Interviewer: One exposed tryptophan stands out on the surface we are targeting, the flagellar secretion chaperone FliS from Bacillaceae, which holds flagellin before export. Before we number anything, here is the target: MDFLTEEWIYQKNSQQLTALLYEGLMECLEEAIAAMKQKDHWKANKQLQKGNDILRRLGAGLRYDAGIIAHQLDALYNYMAERLIEANMKKDVTVAQEVLQLTTTIATAWNEALQNRALSAQASPKQKAAAYEQFITYGE
And here is the starting binder, a small helical protein of 82 residues: MKITFEEFEKEQEKIVEEFKKNGDTDREENRKRLLKLIKLLVKAIINTDDEEDLEKLYDILEAFFGPKGLTPEDVVKILIKN

Co-folded model of the target and the binder:
Amino acid sequence: MDFLTEEWIYQKNSQQLTALLYEGLMECLEEAIAAMKQKDHWKANKQLQKGNDILRRLGAGLRYDAGIIAHQLDALYNYMAERLIEANMKKDVTVAQEVLQLTTTIATAWNEALQNRALSAQASPKQKAAAYEQFITYGE
Amino acid sequence: MKITFEEFEKEQEKIVEEFKKNGDTDREENRKRLLKLIKLLVKAIINTDDEEDLEKLYDILEAFFGPKGLTPEDVVKILIKN
């Protein structure tokens, strides 16, 4: 891991940091699945544990005073973490793929909302097009 | 399929009522309802032009999905230095 990668992360706002956690979760699940298919159980274990660490951080930050929806999201993260423990114990690719699908659904939604927010900051179509191009190019 | 802010609010109220009614007795169905709500929220955000309504939709997104207190140090520890 290099210094430039850390510096880049320190420039991100809260919403972008959340997006990085979702991206990291998808990446470690994909690597765990590939490792399990190759019977590299050491790598699969490391990647599934990393996935659980990400889920734990996502759940720890939820605002429970935001009501029943936050409670349901917490239940979803806990379910995903339980399924990753099961996938690791049984080396079950199908269980890991289920968690990847759930993660992809959430990550796609979050990223689409962030992308739209950058576009909606502009009043005109020209301004919206410029913001979209900048967002794609620089991720900010 | 296009969804308006008003249609989203109606669906959100319906889904919230189902969460209250079912509690923890039907966790799988509640997970499906939550995923449906997430997808509807994004569709509403994409299709809403009114600035005031759009701000309300983003407030909902942040209140429910933004991890409180997430720092760059947390992300570096988890994703890079772990």
What does that tryptophan face, and how is each change judged?

Designer: The tryptophan is the target's Trp110. In the starting model, the binder's Leu61 and Phe65, both on its third helix, lie against it. Nearby, the binder's Tyr58 hydrogen-bonds to the target's Asn116 and to the backbone of Ala113 and Arg117. Further along, the binder's fourth helix sets Val75 and Leu79 among the target's leucines, while its second helix runs past Gln72, Leu73 and Leu76. Nothing here is measured in a lab: the structures are modelled, and each effect is called from how a structure prediction model scores the interface.

Interviewer: The first mutant is p.Asn30Phe + p.Glu62Ser + p.Pro72Gln, on helices 2, 3 and 4. How does it fare?

Designer: It ranks far worse than the start, which remains the best design so far. Asn30 rests on the target's Gln72; Phe30 shifts to Ala75. Glu62 hydrogen-bonds to the target's Gln15, whereas Ser62 bonds to Arg63. Gln72 keeps proline's contacts with the target's Ile9, Tyr10 and Leu17 and adds a hydrogen bond to the backbone of Lys12. Elsewhere, the binder's Val16, Phe19 and Arg31 each lose an apolar contact, which may be part of the cost. The three swaps can't be separated.

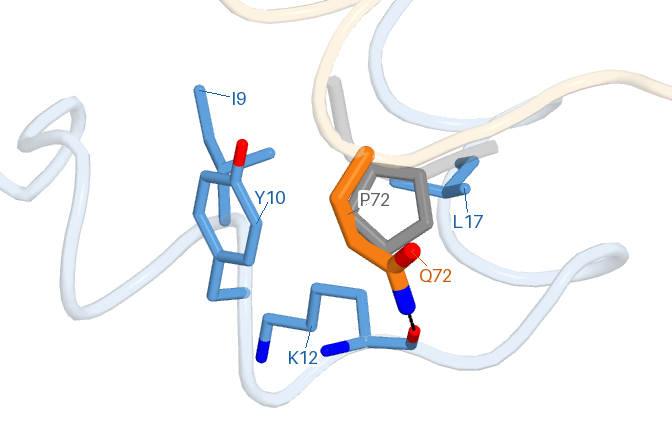
Binder swap p.Pro72Gln beside the target's Ile9, Tyr10, Lys12 and Leu17, with the old side chain gray, the new one orange and the target's residues blue. The close-ups each come from a single predicted structure, whose polar contacts are dashed; the discussion ignores those that don't recur across predictions.

Interviewer: Next is p.Asn30His + p.Phe64Ile, on helices 2 and 3. Does this one hold up?

Designer: No, it is predicted to bind far worse, and the start stays in place. His30 only grazes the target's Gln72 and Ala75. Ile64 keeps phenylalanine's contact with the target's Ile69 and reaches Ala70 and Leu73 as well, so a count of neighbors doesn't explain the drop. One possible reason is the loss of the broad aromatic ring at 64, but the histidine arrives with it and neither swap is tested alone.

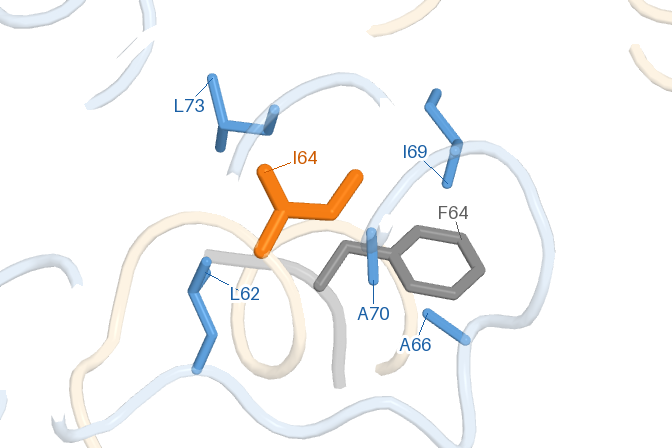
Binder swap p.Phe64Ile beside the target's Leu62, Ala66, Ile69, Ala70 and Leu73.

Interviewer: Then a single swap on helix 2, p.Lys39Val. What happens?

Designer: It ranks about the same, so it isn't carried forward. Both the lysine and the valine make only slight contact with the target's Thr105. With so little touching the target, the side chain's charge probably matters little here.

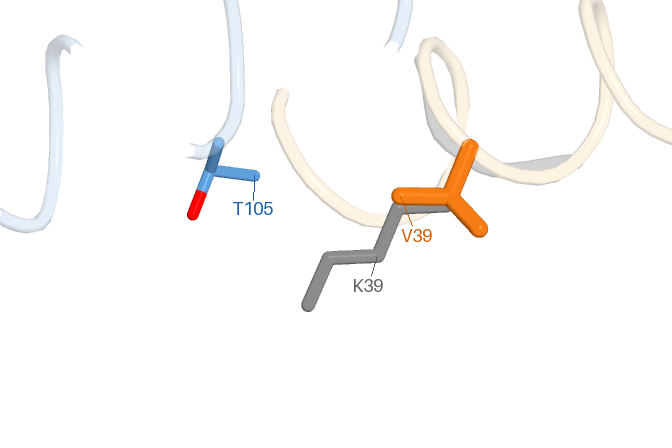
Binder swap p.Lys39Val beside the target's Thr105.

Interviewer: What about p.Leu34Arg + p.Lys68Leu, one on helix 2 and one in the loop before helix 4?

Designer: This mutant ranks far worse, and the start is still the best design so far. Leu34 sits against the target's Gln72, Leu73 and Leu76. Arg34 hydrogen-bonds to Gln72, side chain and backbone, but gives up Leu73. At 68, the lysine's backbone hydrogen bonds with the target's Arg57 and Gly61 disappear, leaving Leu68 against Arg63. A charged group in an apolar patch is a likely cost, though the loop change may share the blame.

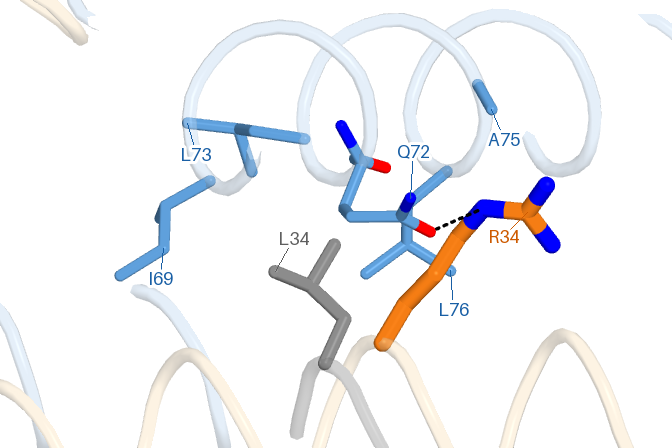
Binder swap p.Leu34Arg beside the target's Ile69, Gln72, Leu73, Ala75 and Leu76.

Interviewer: Now p.Ala63Leu + p.Gly66Val + p.Gly69Asp, at the end of helix 3 and in the loop after it. Better or worse?

Designer: Better, and it becomes the best design so far. Ala63 hardly meets the target's Arg63 and Ala66; Leu63 rests firmly on both. Gly66 has only slight contact with the target's Gly61 and Trp110, while Val66 settles against Ser14, Gln15 and Trp110, and its backbone hydrogen-bonds to Arg63. Asp69 keeps the backbone hydrogen bond that glycine makes to the target's Arg57. The added apolar bulk at 63 and 66 plausibly helps, but the three swaps are scored together.

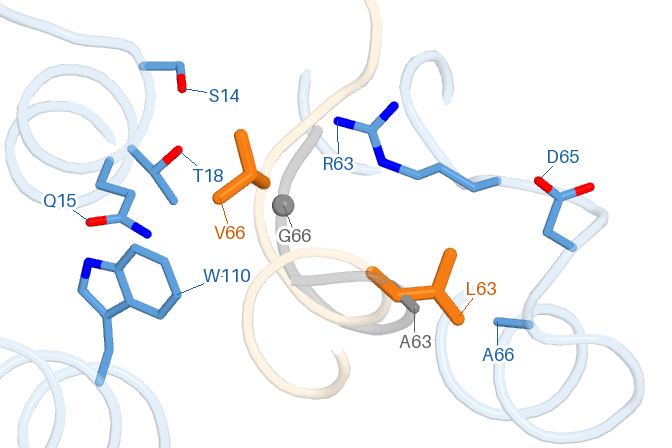
Binder swaps p.Gly66Val and p.Ala63Leu beside the target's Ser14, Gln15, Thr18, Arg63, Asp65, Ala66 and Trp110.

Interviewer: On that new background comes p.Phe64Trp, alone on helix 3. What does the larger ring do?

Designer: It is predicted to bind better, and it is carried forward. Phe64 and Trp64 both lie against the target's Ile69. Nearby, the binder's Pro67 gains contact with the target's Gly61, while Val16 loses Ile69. Since this swap stands alone, the gain belongs to it; tryptophan's larger aromatic face may simply cover more of the apolar surface.

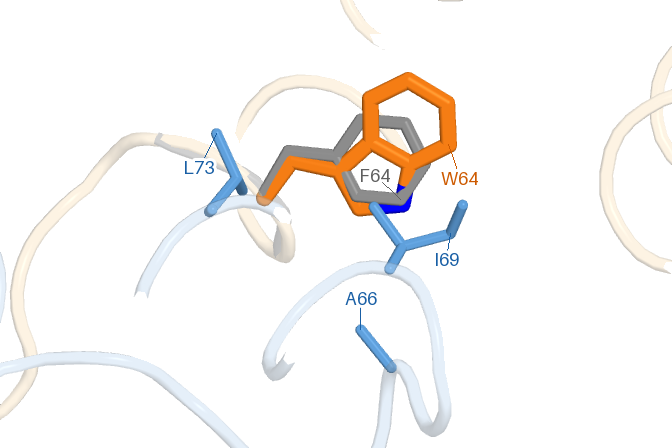
Binder swap p.Phe64Trp beside the target's Ala66, Ile69 and Leu73.

Interviewer: And p.Pro72Gly, at the start of helix 4?

Designer: It ranks about the same, so proline stays. Pro72 leans on the target's Ile9, Tyr10 and Leu17, and Gly72, with no side chain to speak of, just brushes them. The proline's contacts therefore seem to add little to the prediction.

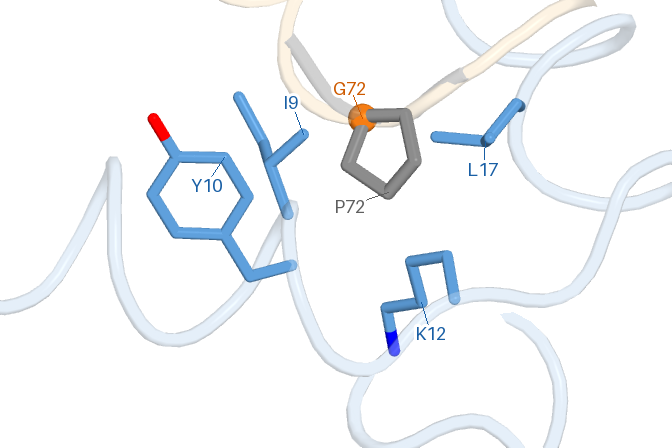
Binder swap p.Pro72Gly beside the target's Ile9, Tyr10, Lys12 and Leu17.

Interviewer: The next mutant is p.Leu35Asn + p.Ile38Trp + p.Asp74Trp, two swaps on helix 2 and one on helix 4. How does it rank?

Designer: Far worse, so none of it is kept. Leu35 lightly touches the target's Leu102, Thr105 and Ile106; Asn35 turns up near Gly139 and Glu140 instead. Trp38 keeps a faint contact with the target's Ala109 and loses the one with Leu73. Asp74 has a salt bridge with the target's Arg57, which Trp74 replaces with packing against Arg57 and Leu21. Losing that charge pair may hurt, but the trial can't say which swap does the damage.

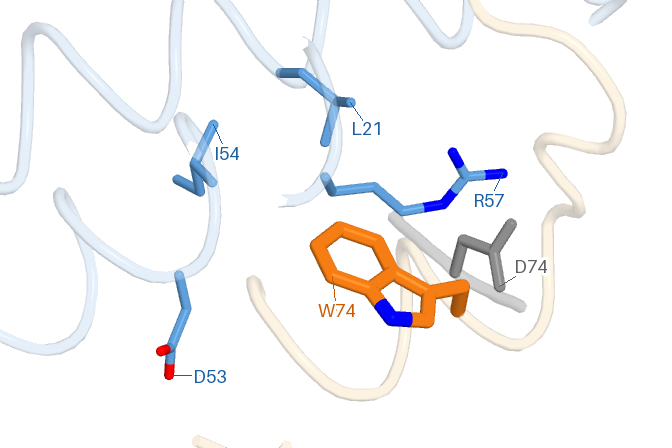
Binder swap p.Asp74Trp beside the target's Leu21, Asp53, Ile54 and Arg57.

Interviewer: Back near Trp110, we have p.Tyr58Phe + p.Phe65Leu, both on helix 3. Does removing a hydroxyl and a ring pay off?

Designer: It ranks better and becomes the best design so far. Tyr58 loses its hydrogen bonds to the target's Asn116 and to the backbone of Ala113 and Arg117. Phe58 lies instead against Gln15, Trp110, Ala113, Leu114 and Arg117. Leu65 holds on to the target's Trp110 and adds Ile106. Wider apolar contact may outweigh the lost hydrogen bonds, though the two swaps share the credit.

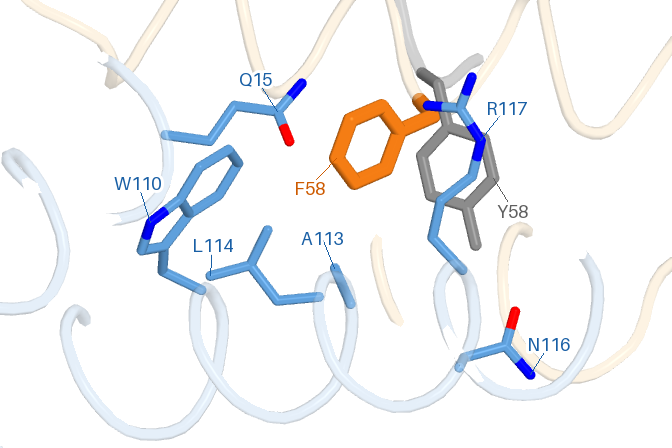
Binder swap p.Tyr58Phe beside the target's Gln15, Trp110, Ala113, Leu114, Asn116 and Arg117.

Interviewer: Glycine at 72 returns in p.Pro72Gly + p.Val76Lys, both on helix 4. What now?

Designer: It ranks level with the best design so far and isn't adopted. Gly72 again only skims the target's Ile9, Tyr10 and Leu17. Val76 touches Glu6, Ile9 and Tyr10; Lys76 keeps Glu6, now through a salt bridge, and drops the other two. Meanwhile the binder's Lys81 loses its own salt bridge with Glu6. One charge pair replacing another may be why little changes.

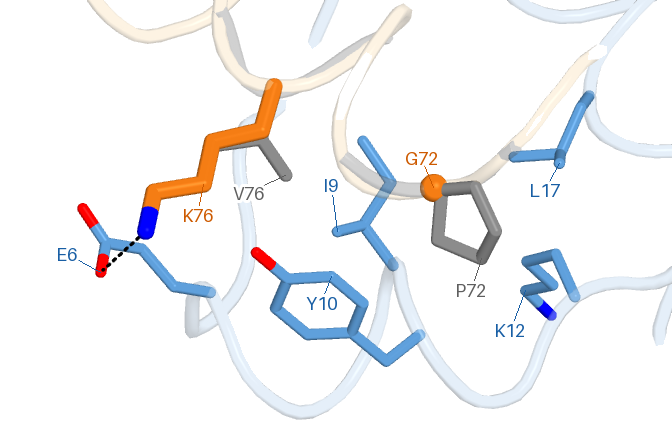
Binder swaps p.Val76Lys and p.Pro72Gly beside the target's Glu6, Ile9, Tyr10, Lys12 and Leu17.

Interviewer: What if glycine at 72 comes with a change to the aspartate, as p.Pro72Gly + p.Asp74Thr?

Designer: There is no real change in rank, and the best design so far stands. Gly72 behaves as before. Thr74 gives up the salt bridge with the target's Arg57 but still rests against it. That remaining contact may soften the loss, so the salt bridge doesn't look essential in this pairing.

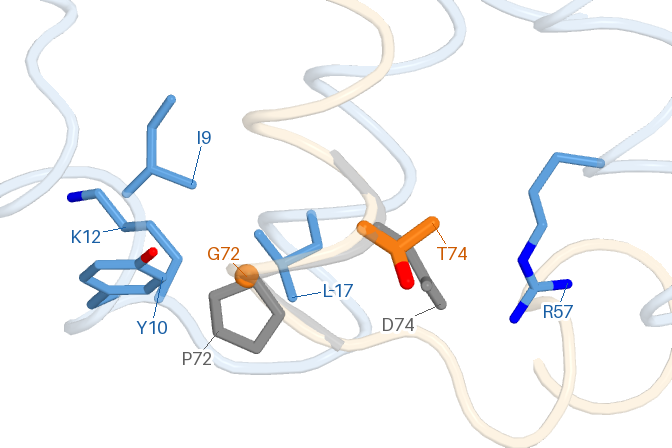
Binder swaps p.Pro72Gly and p.Asp74Thr beside the target's Ile9, Tyr10, Lys12, Leu17 and Arg57.

Interviewer: Lysine at 76 also appears in p.Ile60Thr + p.Val76Lys, on helices 3 and 4. Same story?

Designer: The outcome is the same: it ranks about even and isn't carried forward. The contacts differ, though. Here Lys76 has no salt bridge with the target's Glu6 and just grazes Ile9 and Tyr10. Residue 60 has no steady contact with the target before or after. The contacts don't explain why losing valine's packing costs so little.

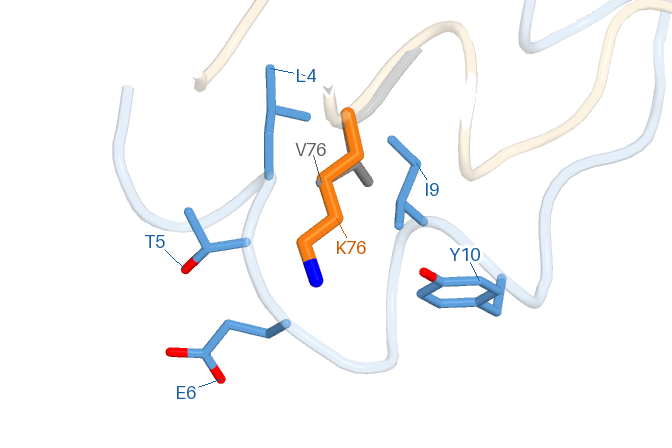
Binder swap p.Val76Lys beside the target's Leu4, Thr5, Glu6, Ile9 and Tyr10.

Interviewer: Then tyrosine comes back at 58, in p.Lys20Asn + p.Leu54Val + p.Phe58Tyr. Where does that land?

Designer: About level, so Phe58 stays. Tyr58 recovers its hydrogen bonds to the target's Asn116 and to the backbone of Ala113 and Arg117, but loses contact with Gln15, Trp110 and Leu114. Asn20 touches the target's Ile68 as lightly as lysine does, and Val54 loses leucine's faint contact with Asn116 and Ser120. Hydrogen bonds and apolar packing may roughly balance at 58, although the other two swaps blur the comparison.

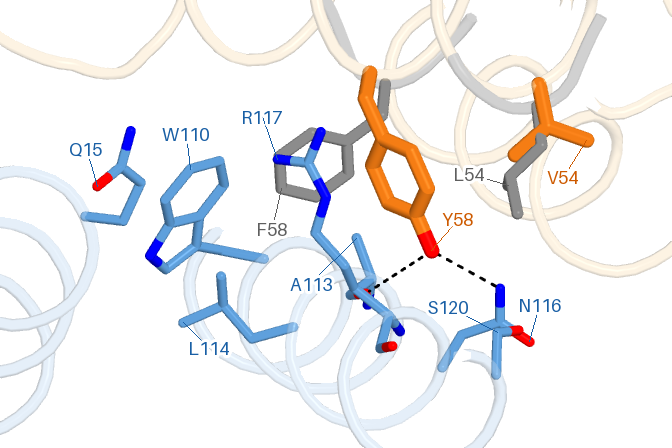
Binder swaps p.Phe58Tyr and p.Leu54Val beside the target's Gln15, Trp110, Ala113, Leu114, Asn116, Arg117 and Ser120.

Interviewer: On helix 1, p.Val16Glu puts a charge where an apolar residue sits. Is that a problem?

Designer: Not by this prediction: it ranks about the same, and valine is retained. Val16 rests on the target's Ile68, and Glu16 touches both Ile68 and Ile69. The contact survives the change, which may be why the charge is tolerated.

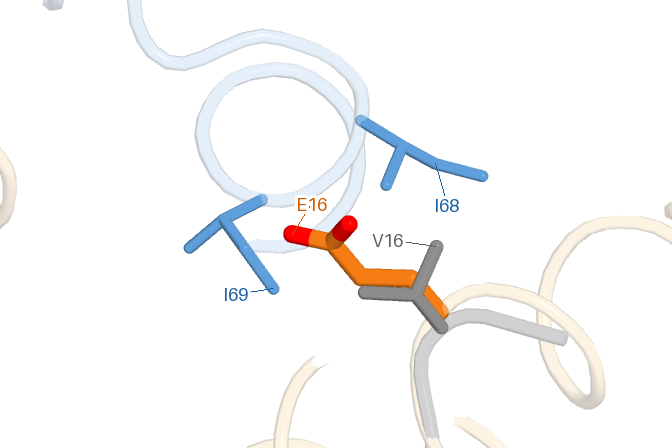
Binder swap p.Val16Glu beside the target's Ile68 and Ile69.

Interviewer: How about trimming two isoleucines, p.Ile46Val + p.Ile78Val, on helices 2 and 4?

Designer: The mutant ranks about the same, so both isoleucines stay. Val46 still meets the target's Asn116. Val78 keeps Asp53 and Ile54 but no longer reaches Arg57. Valine is only slightly smaller and equally apolar, which fits the small effect.

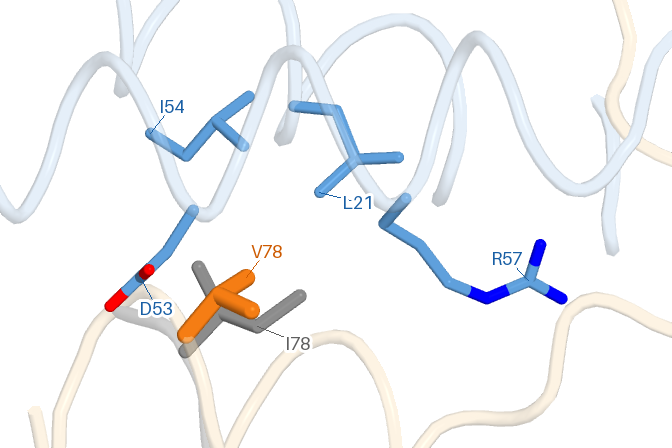
Binder swap p.Ile78Val beside the target's Leu21, Asp53, Ile54 and Arg57.

Interviewer: And p.Leu63Met, on helix 3?

Designer: That one is a tie as well, and leucine remains. Leu63 and Met63 both lie against the target's Arg63 and Ala66. They are similar in size and both apolar, so an even result is reasonable.

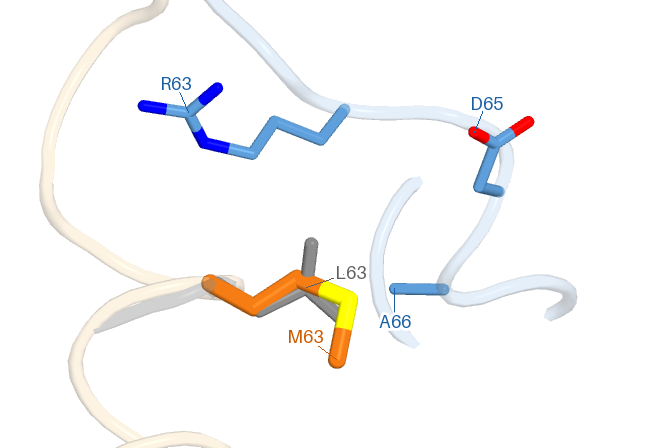
Binder swap p.Leu63Met beside the target's Arg63, Asp65 and Ala66.

Interviewer: What does p.Thr71Met do, in the loop just before helix 4?

Designer: It makes no clear difference, and threonine stays. Either residue makes only passing contact with the target's Leu17. The longer side chain apparently finds no better hold there.

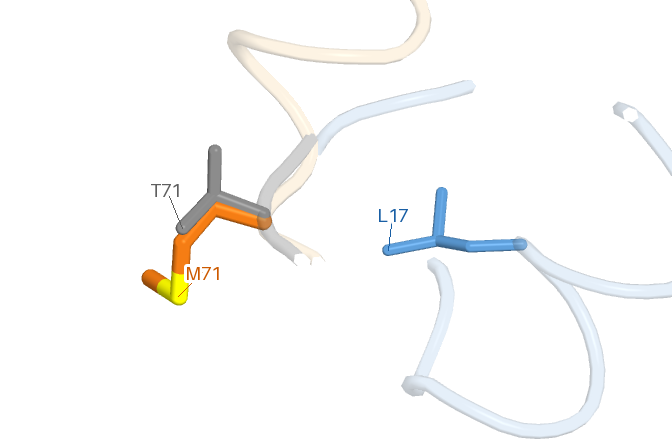
Binder swap p.Thr71Met beside the target's Leu17.

Interviewer: So which design comes out on top?

Designer: The one carrying p.Tyr58Phe + p.Ala63Leu + p.Phe64Trp + p.Phe65Leu + p.Gly66Val + p.Gly69Asp. It ranks far better than the start, and its modelled interface is a confident one. Whether it really binds is unknown.

Interviewer: Here is its sequence: MKITFEEFEKEQEKIVEEFKKNGDTDREENRKRLLKLIKLLVKAIINTDDEEDLEKLFDILELWLVPKDLTPEDVVKILIKN

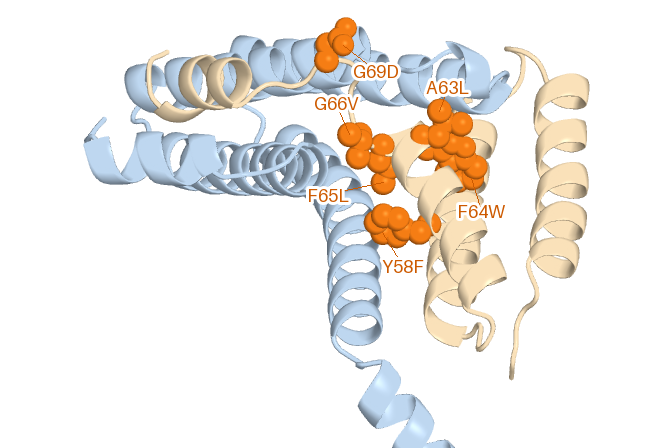
The whole final complex, with the target pale blue, the binder pale orange and the side chains that differ from the start shown as orange spheres.

Interviewer: What does this target want from a binder?

Designer: Above all, the predictions favor apolar cover around the target's Trp110, from the end of the binder's helix 3 into the next loop. Position 58 suits an aromatic residue: phenylalanine packs more widely, tyrosine hydrogen-bonds, and the two come out close. Leucine at 65 and valine at 66 both touch Trp110 in the best design, though each arrives with other swaps. Position 63 takes leucine or methionine against the target's Arg63 and Ala66.

Position 64 gives the clearest lesson, because tryptophan improves the prediction on its own. A large aromatic there suits the target's Ile69; isoleucine appears only in a mutant that ranks far worse, alongside a second swap.

On helix 2, keep Leu34 against the target's Gln72, Leu73 and Leu76. Arginine there coincides with a large loss, but so does the change at Lys68, whose backbone hydrogen bonds are also worth keeping. Be wary of phenylalanine or histidine at 30, and of the combined changes at 35, 38 and 74, since every mutant with them ranks far worse, even if the culprit is unclear.

Helix 4 is more forgiving at its edge. Glycine at 72, lysine at 76 and valine at 78 all leave the prediction about level, as does threonine at 74 when paired with Gly72. Val75 and Leu79 sit among the target's Leu20 and its neighbors and are never changed here, so keeping them apolar is the cautious choice, not a tested rule.